The target is translation initiation factor 1A from Candidatus Marsarchaeota group 2.

Target sequence: MVEANTPSDKELRKPAEGELLGVIIQLVGYDRAKVRCSDYKVRVCRIPGRMKKKIWLRENDIVLVAPWDFQSDTRGDIVYKYEKDEVRKLKSLGIQLPE

Starting minibinder sequence: NEQEEREALEEAIAENFLEFNAWMLRRLGEDPEVRRLRRQVRQGADGPEFDRRMFRIMAREFKRFLAAKAANQ

All structures and effects on binding here are computational predictions, and none has been measured.

## Variant 1: Met54Asp

The parent sequence, meaning the best design so far, is at this point the starting minibinder. Its Met54, in helix 3, packs against target Lys52 and is changed to aspartate. Predicted binding by the Met54Asp variant falls far behind that of the parent, and no reliable pose emerges. Although aspartate complements lysine in charge, this site probably needs nonpolar contact with the lysine's hydrocarbon stem.

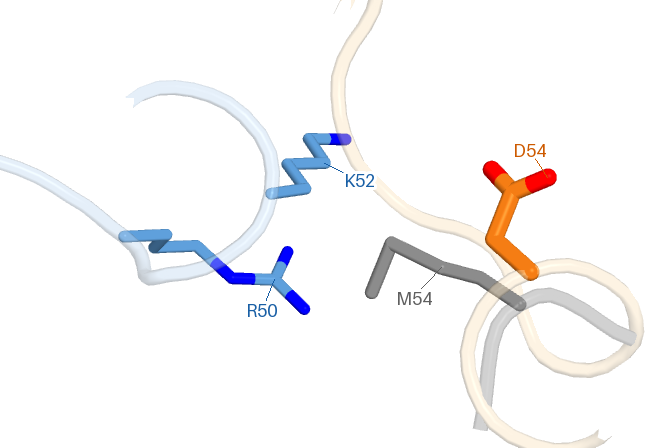
Met54Asp laid onto the parent's pose, with the old side chain in gray, the new one in orange, and target Arg50 and Lys52 in blue. Throughout, dashed lines are the polar contacts of just the one model drawn; the discussion ignores those that don't recur across predictions.

## Variant 2: Asp46Phe

Binder Asp46, in the loop after helix 2, forms salt bridges with target Arg50 and Lys52. Against the parent sequence, Asp46Phe likely loses on predicted binding. The variant cannot be placed with confidence, plausibly because an aromatic ring cannot replace the charge pairing with this basic patch.

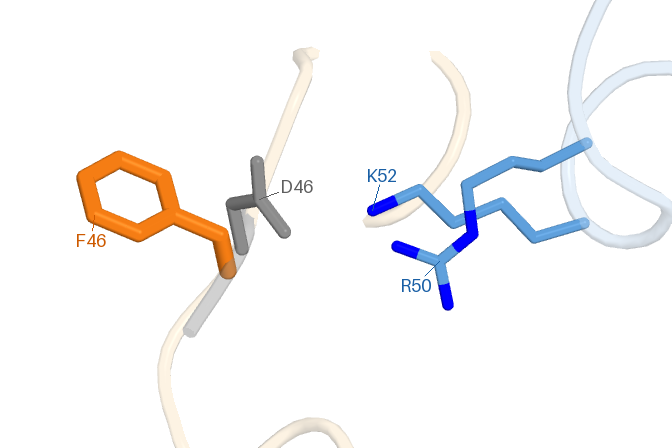
Asp46Phe laid onto the parent's pose, with target Arg50 and Lys52.

## Variant 3: Phe20His

Phe20, in binder helix 1, rests against target Ile55. When Phe20His is introduced, the modelled complex is weaker and its arrangement is uncertain. Histidine keeps a ring but is smaller and more polar, which probably makes it a poorer partner for isoleucine.

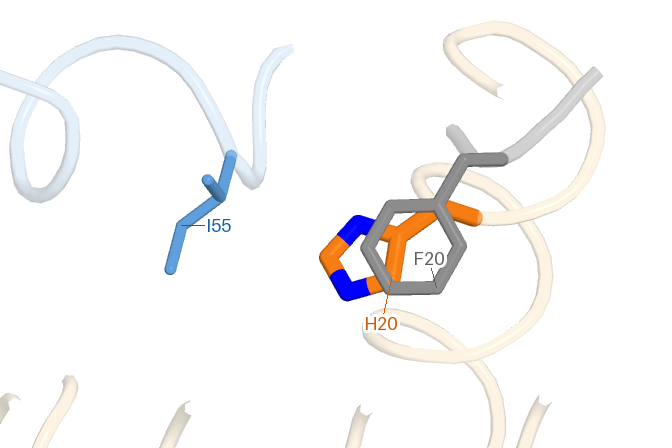
Phe20His beside target Ile55.

## Variant 4: Arg42Glu

The Arg42Glu variant alters a helix 2 residue that packs against target Glu83 and forms a salt bridge with it. Toward the target, it is predicted to be a much stronger binder, and it becomes the parent sequence.

Glu42 still touches Glu83, now bringing like charges together, and binder Glu10 loses its hydrogen bond to target Tyr30. These contacts do not explain the gain. A more negative binder might suit the largely basic target site, but that is speculation.

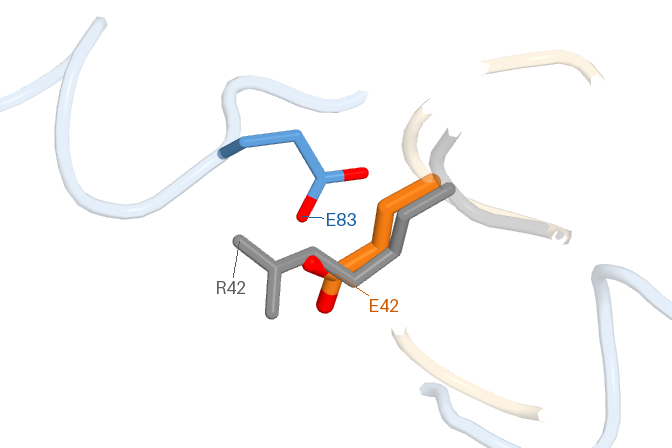
Arg42Glu beside target Glu83.

## Variant 5: Glu42Asp

The binder's new Glu42, lying against target Glu83, is shortened to aspartate. Computed binding by the Glu42Asp variant trails that of the parent by a wide margin, with no dependable pose. The charge is unchanged, so charge alone cannot account for glutamate's advantage. Its longer reach or greater tendency to form helices may matter.

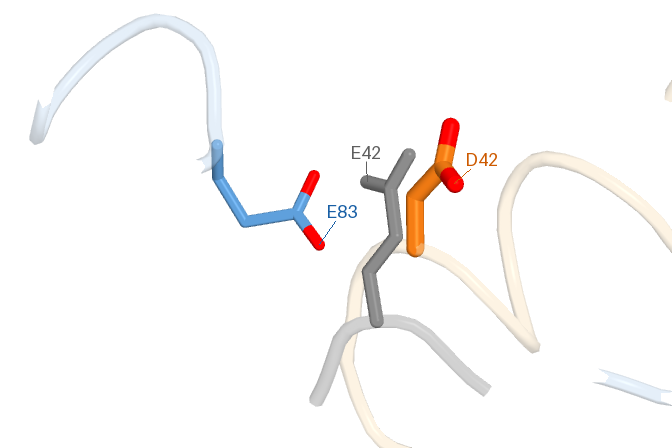
Glu42Asp beside target Glu83.

## Variant 6: Phe17Leu, Val34Thr, Glu42Asp

In the binder, Phe17 of helix 1 contacts target Gly29, Tyr30, Lys54 and Ile55, Val34 of helix 2 contacts target Trp56, and Glu42 contacts target Glu83. Against the parent sequence, Phe17Leu with Val34Thr and Glu42Asp is expected to lose heavily on binding. No trustworthy pose is found. Glu42Asp causes a large predicted loss by itself, so the result says little about the other substitutions.

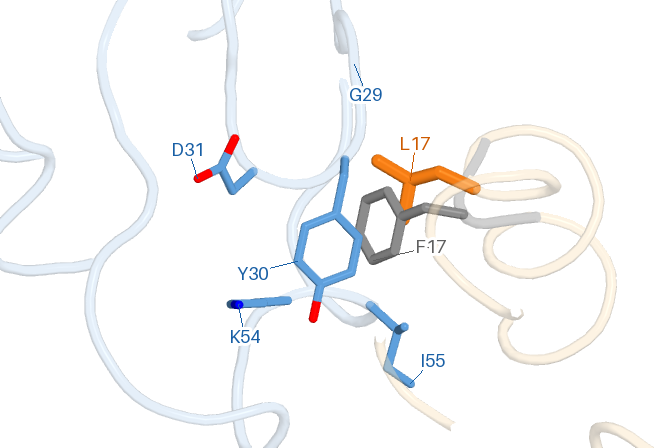
Phe17Leu with target Gly29, Tyr30, Asp31, Lys54 and Ile55.

## Variant 7: Asp51Glu

Asp51, in binder helix 3, forms a salt bridge with target Lys52 in the current parent. When Asp51Glu is introduced, the predicted complex is tighter, and the substitution is carried forward.

Glu51 pairs with target Arg50 as well as Lys52. The extra methylene probably lets the carboxylate reach across this basic patch more easily.

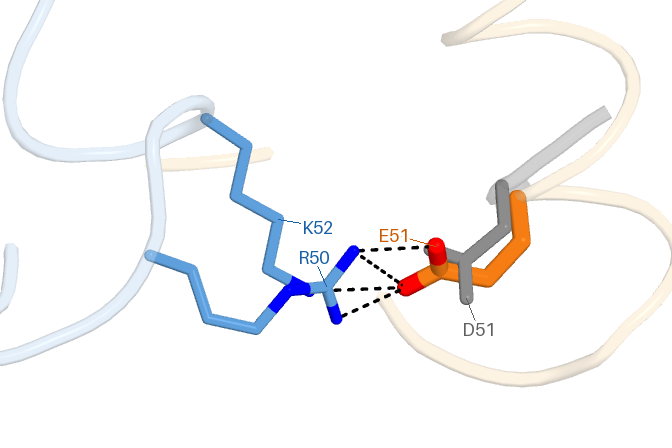
Asp51Glu with target Arg50 and Lys52.

## Variant 8: Phe55Trp

The Phe55Trp variant enlarges a helix 3 ring that lies against target Met51. It is predicted to bind about as well as the parent, which is retained.

Trp55 keeps the Met51 contact. Elsewhere, binder Glu10 hydrogen-bonds to target Tyr30 and binder Val41 touches target Lys52. The site appears to have room for either ring, with no clear benefit from the larger one.

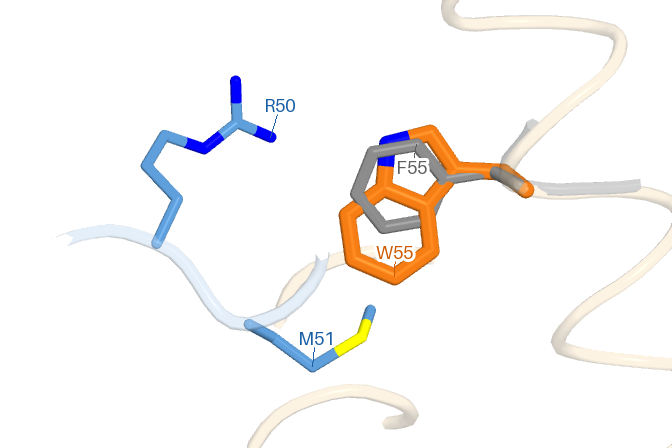
Phe55Trp with target Arg50 and Met51.

## Variant 9: Ala14Ser, Val41Ile, Glu42Tyr

Binder Ala14, in helix 1, touches target Tyr30, while Val41 and Glu42, in helix 2, touch target Lys53 and Glu83, respectively. Predicted binding by the variant carrying Ala14Ser, Val41Ile and Glu42Tyr falls well short of the parent's.

Ser14 stays on Tyr30, Ile41 shifts to target Lys52 and Trp56, and Tyr42 keeps Glu83 while hydrogen-bonding to target Asp85. Along helix 1, Glu10 gains contact with Tyr30, but Leu18 leaves target Val28, and Asn21 trades its hydrogen bond to the target's Ile55 backbone for packing. This rearrangement may be costly, though no single substitution can be blamed.

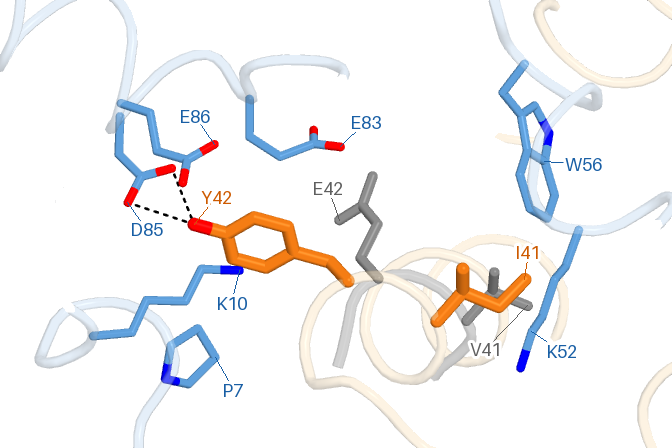
Glu42Tyr and Val41Ile with nearby target residues, including Lys52, Trp56, Glu83 and Asp85.

## Variant 10: Phe17Tyr

Binder Phe17 sits among target Gly29, Tyr30, Lys54 and Ile55. Against the parent sequence, Phe17Tyr likely loses by a large margin in predicted binding, and its placement is unresolved. Only a hydroxyl is added, which suggests a snug site where that group either clashes or is buried without a partner.

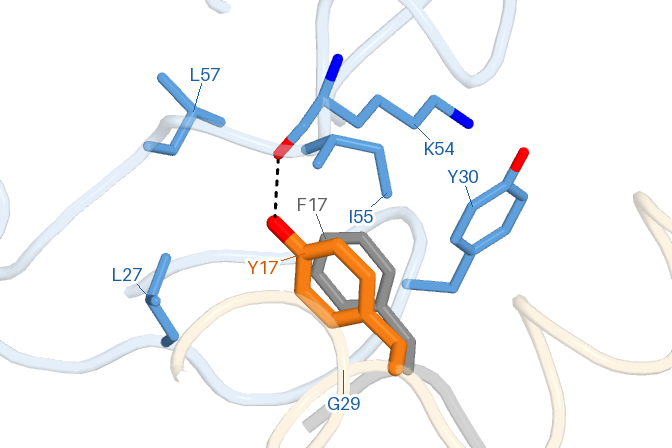
Phe17Tyr with target Leu27, Gly29, Tyr30, Lys54, Ile55 and Leu57.

## Variant 11: Arg36Glu

Arg36, in binder helix 2, has no lasting contact with the target. When Arg36Glu is introduced, the computed complex is much weaker.

Glu36 also stays clear of the target, and the only contact gained is between binder Val41 and target Lys52, so the interface does not explain the loss. The charge reversal may disturb the binder's own fold. Extra negative charge is evidently not favored everywhere.

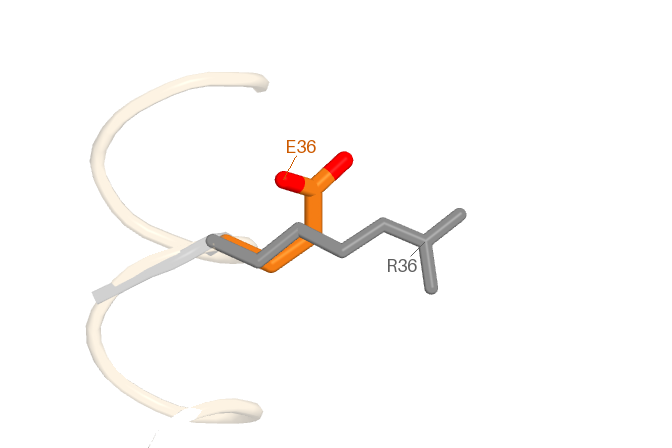
Arg36Glu, with no target residue close enough to be drawn.

## Variant 12: Met54Tyr

The Met54Tyr variant puts an aromatic ring where the binder's methionine packs against target Lys52. Toward the target, it is expected to be by far the weaker binder.

Tyr54 hydrogen-bonds to the Lys52 backbone, and binder Val41 also reaches Lys52. However, binder Glu51 loses its salt bridge to target Arg50, and binder Met58 leaves target Met51. The bulky ring probably disrupts its neighbors. Together with Met54Asp, this suggests a preference for a nonpolar side chain of modest size.

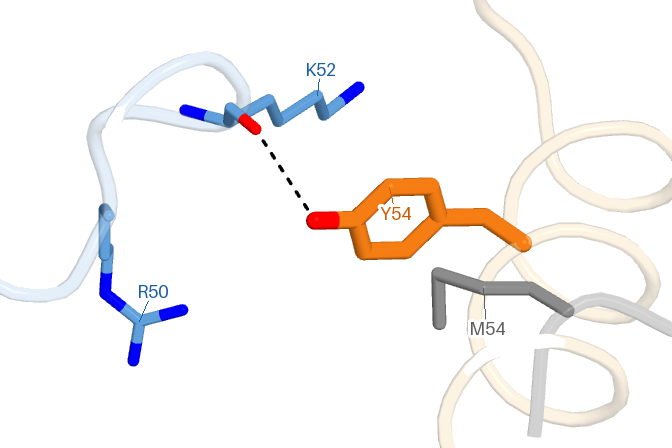
Met54Tyr with target Arg50 and Lys52.

## Variant 13: Val41Leu

Binder Val41, which contacts target Lys53, is changed to leucine. Modelled binding by the Val41Leu variant lags far behind that of the parent.

Leu41 contacts target Lys52 and Trp56 instead, as Ile41 does in variant 9. A larger side chain here may keep helix 2 from seating properly against the target's helix.

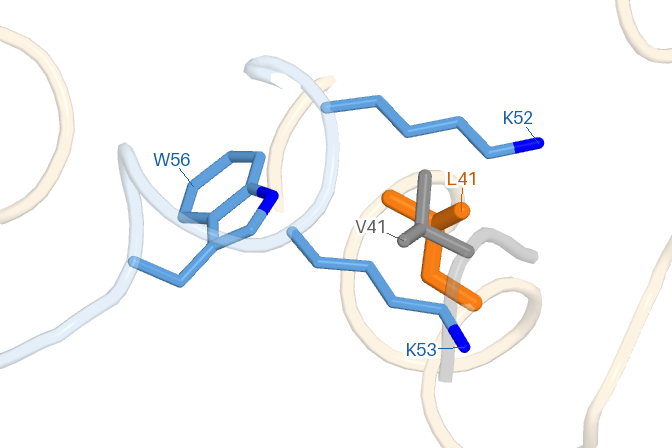
Val41Leu with target Lys52, Lys53 and Trp56.

## Variant 14: Asn21Thr

Asn21, in binder helix 1, hydrogen-bonds to the target backbone at Ile55 and Leu57. Against the parent sequence, Asn21Thr is predicted to lose badly on binding, and no well-defined complex results. Threonine is polar too, but it probably lacks the reach and the amide geometry needed to span these backbone groups.

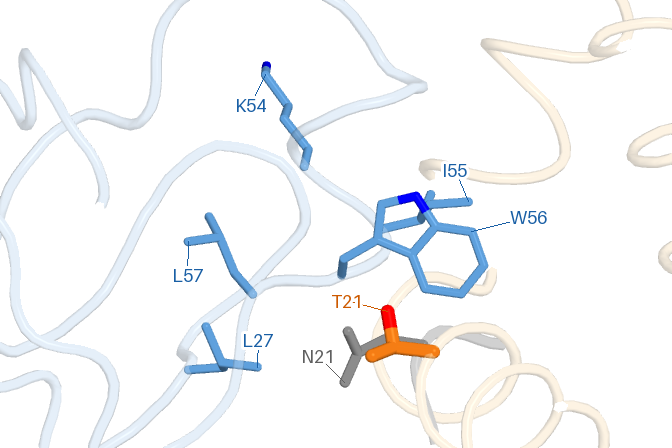
Asn21Thr with target Leu27, Lys54, Ile55, Trp56 and Leu57.

## Variant 15: Arg6Ala, Asn16His, Met54Val

Binder Arg6 and Asn16, both in helix 1, make no persistent target contact, while Met54 packs against target Lys52. When Arg6Ala, Asn16His and Met54Val are introduced together, the predicted complex is tighter, and all three enter the parent sequence.

Ala6 and His16 remain off the interface, and Val54 keeps the Lys52 contact. Binder Phe17 takes over from Met58 in touching target Met51. Valine fits the apparent preference for modest nonpolar residues at position 54, but the gain cannot be assigned to any one substitution.

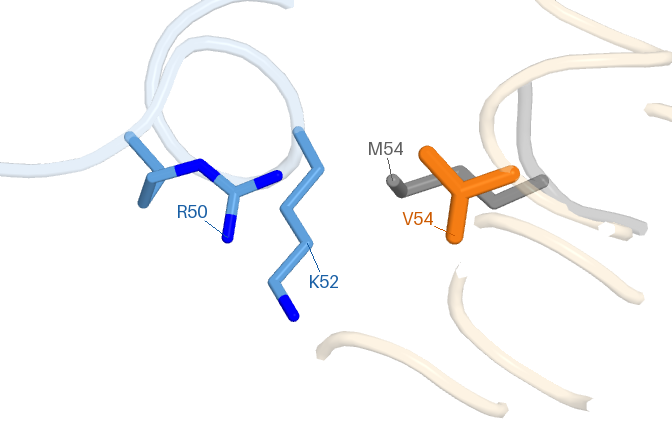
Met54Val with target Arg50 and Lys52.

## Variant 16: Val34Ala

The Val34Ala variant trims a helix 2 side chain that leans on target Trp56. It is computed to be a much weaker binder than the parent.

Ala34 only grazes Trp56. Binder Glu10 gains contact with target Tyr30, Phe17 loses target Met51, and Glu51 adds packing against target Lys52 but gives up its salt bridge to Arg50. Thinner nonpolar cover around the tryptophan probably lets the interface shift.

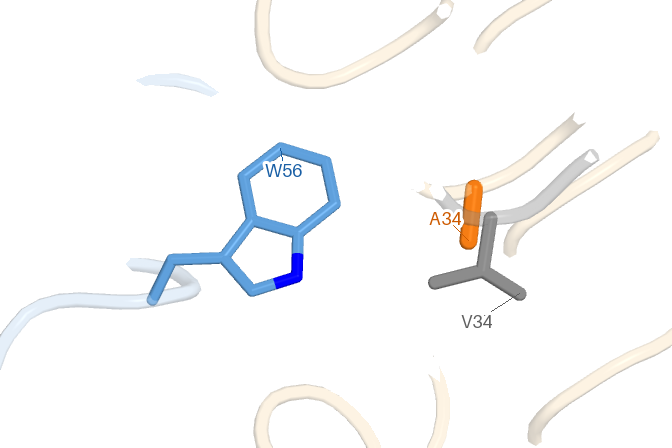
Val34Ala beside target Trp56.

## Variant 17: Phe20Gln, Leu25Tyr, Met58Ser

Binder Phe20 and Met58, from helices 1 and 3, both contact target Ile55, and Leu25 of helix 1 contacts target Trp56 and Arg58. Predicted binding by the variant combining Phe20Gln, Leu25Tyr and Met58Ser is far below the parent's, with no credible pose. Polar residues around Ile55 are a plausible cause, in line with Phe20His, although the substitutions cannot be separated.

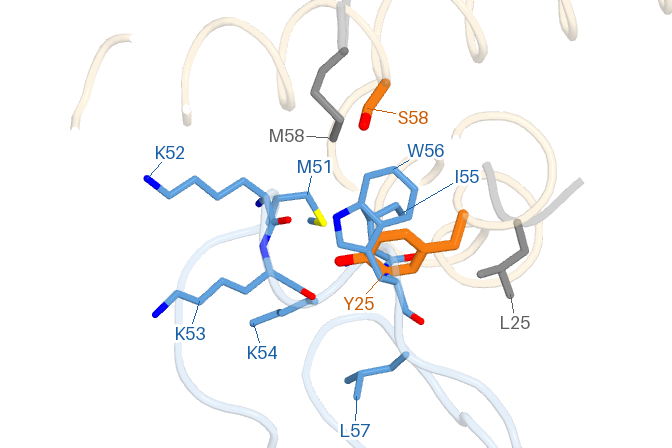
Leu25Tyr and Met58Ser laid onto the parent's pose, with target residues Met51 through Leu57.

## Variant 18: Glu10Gln, Ala14Leu, Asn21Phe

In binder helix 1, Glu10 pairs with target Arg50 and touches Met51, Ala14 lies against target Tyr30, and Asn21 bonds to the target's Ile55 and Leu57 backbone. Against the parent sequence, Glu10Gln with Ala14Leu and Asn21Phe likely suffers a large loss in predicted binding. The pose is again indeterminate. Removing a charge, crowding Tyr30 and losing the asparagine amide could each contribute.

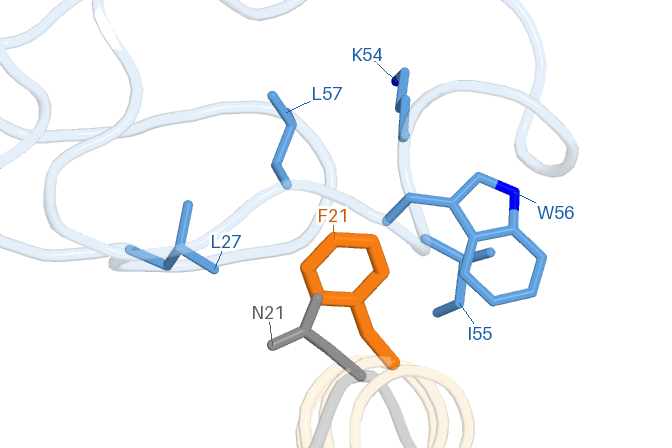
Asn21Phe laid onto the parent's pose, with target Leu27, Lys54, Ile55, Trp56 and Leu57.

## The resulting design

The best design is variant 15, which carries Arg6Ala, Asn16His, Arg42Glu, Asp51Glu and Met54Val. Its interface is modelled with confidence, and its predicted binding is far stronger than that of the starting minibinder.

Final sequence: NEQEEAEALEEAIAEHFLEFNAWMLRRLGEDPEVRRLRRQVEQGADGPEFERRVFRIMAREFKRFLAAKAANQ

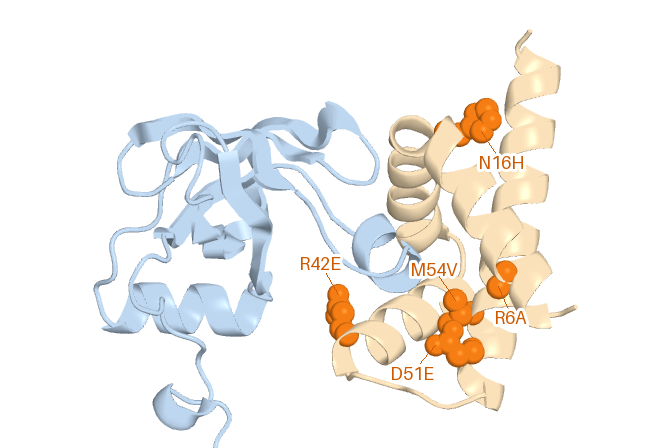
The final complex, with the target in pale blue, the binder in pale orange, and side chains that differ from the start as orange spheres.

## What the target wants

The predictions favor a close nonpolar fit around target Met51, Ile55 and Trp56. Binder Phe17, Phe20, Met24 and Met58 cover Ile55, while Met24, Leu25, Leu28, Val34, Leu37 and Arg38 surround Trp56. Phenylalanine is preferred at binder positions 17 and 20, and valine at 34 and 41. Position 54 appears to suit methionine or valine, and position 55 accepts phenylalanine or tryptophan.

Among the binder's polar residues, the predictions favor Asn21 for bonding to the target backbone, and acidic side chains at 46 and 51 near target Arg50 and Lys52, with glutamate preferred at 51. They also favor Glu42 and Arg36, for reasons the contacts leave open.

The changes to avoid, by these predictions, are added polarity around target Ile55, aspartate at binder position 42 or 54, shrinking Val34, and extra bulk at 41 or 54. A new hydrogen bond is no guarantee of better predicted binding, especially when existing contacts are lost along the way.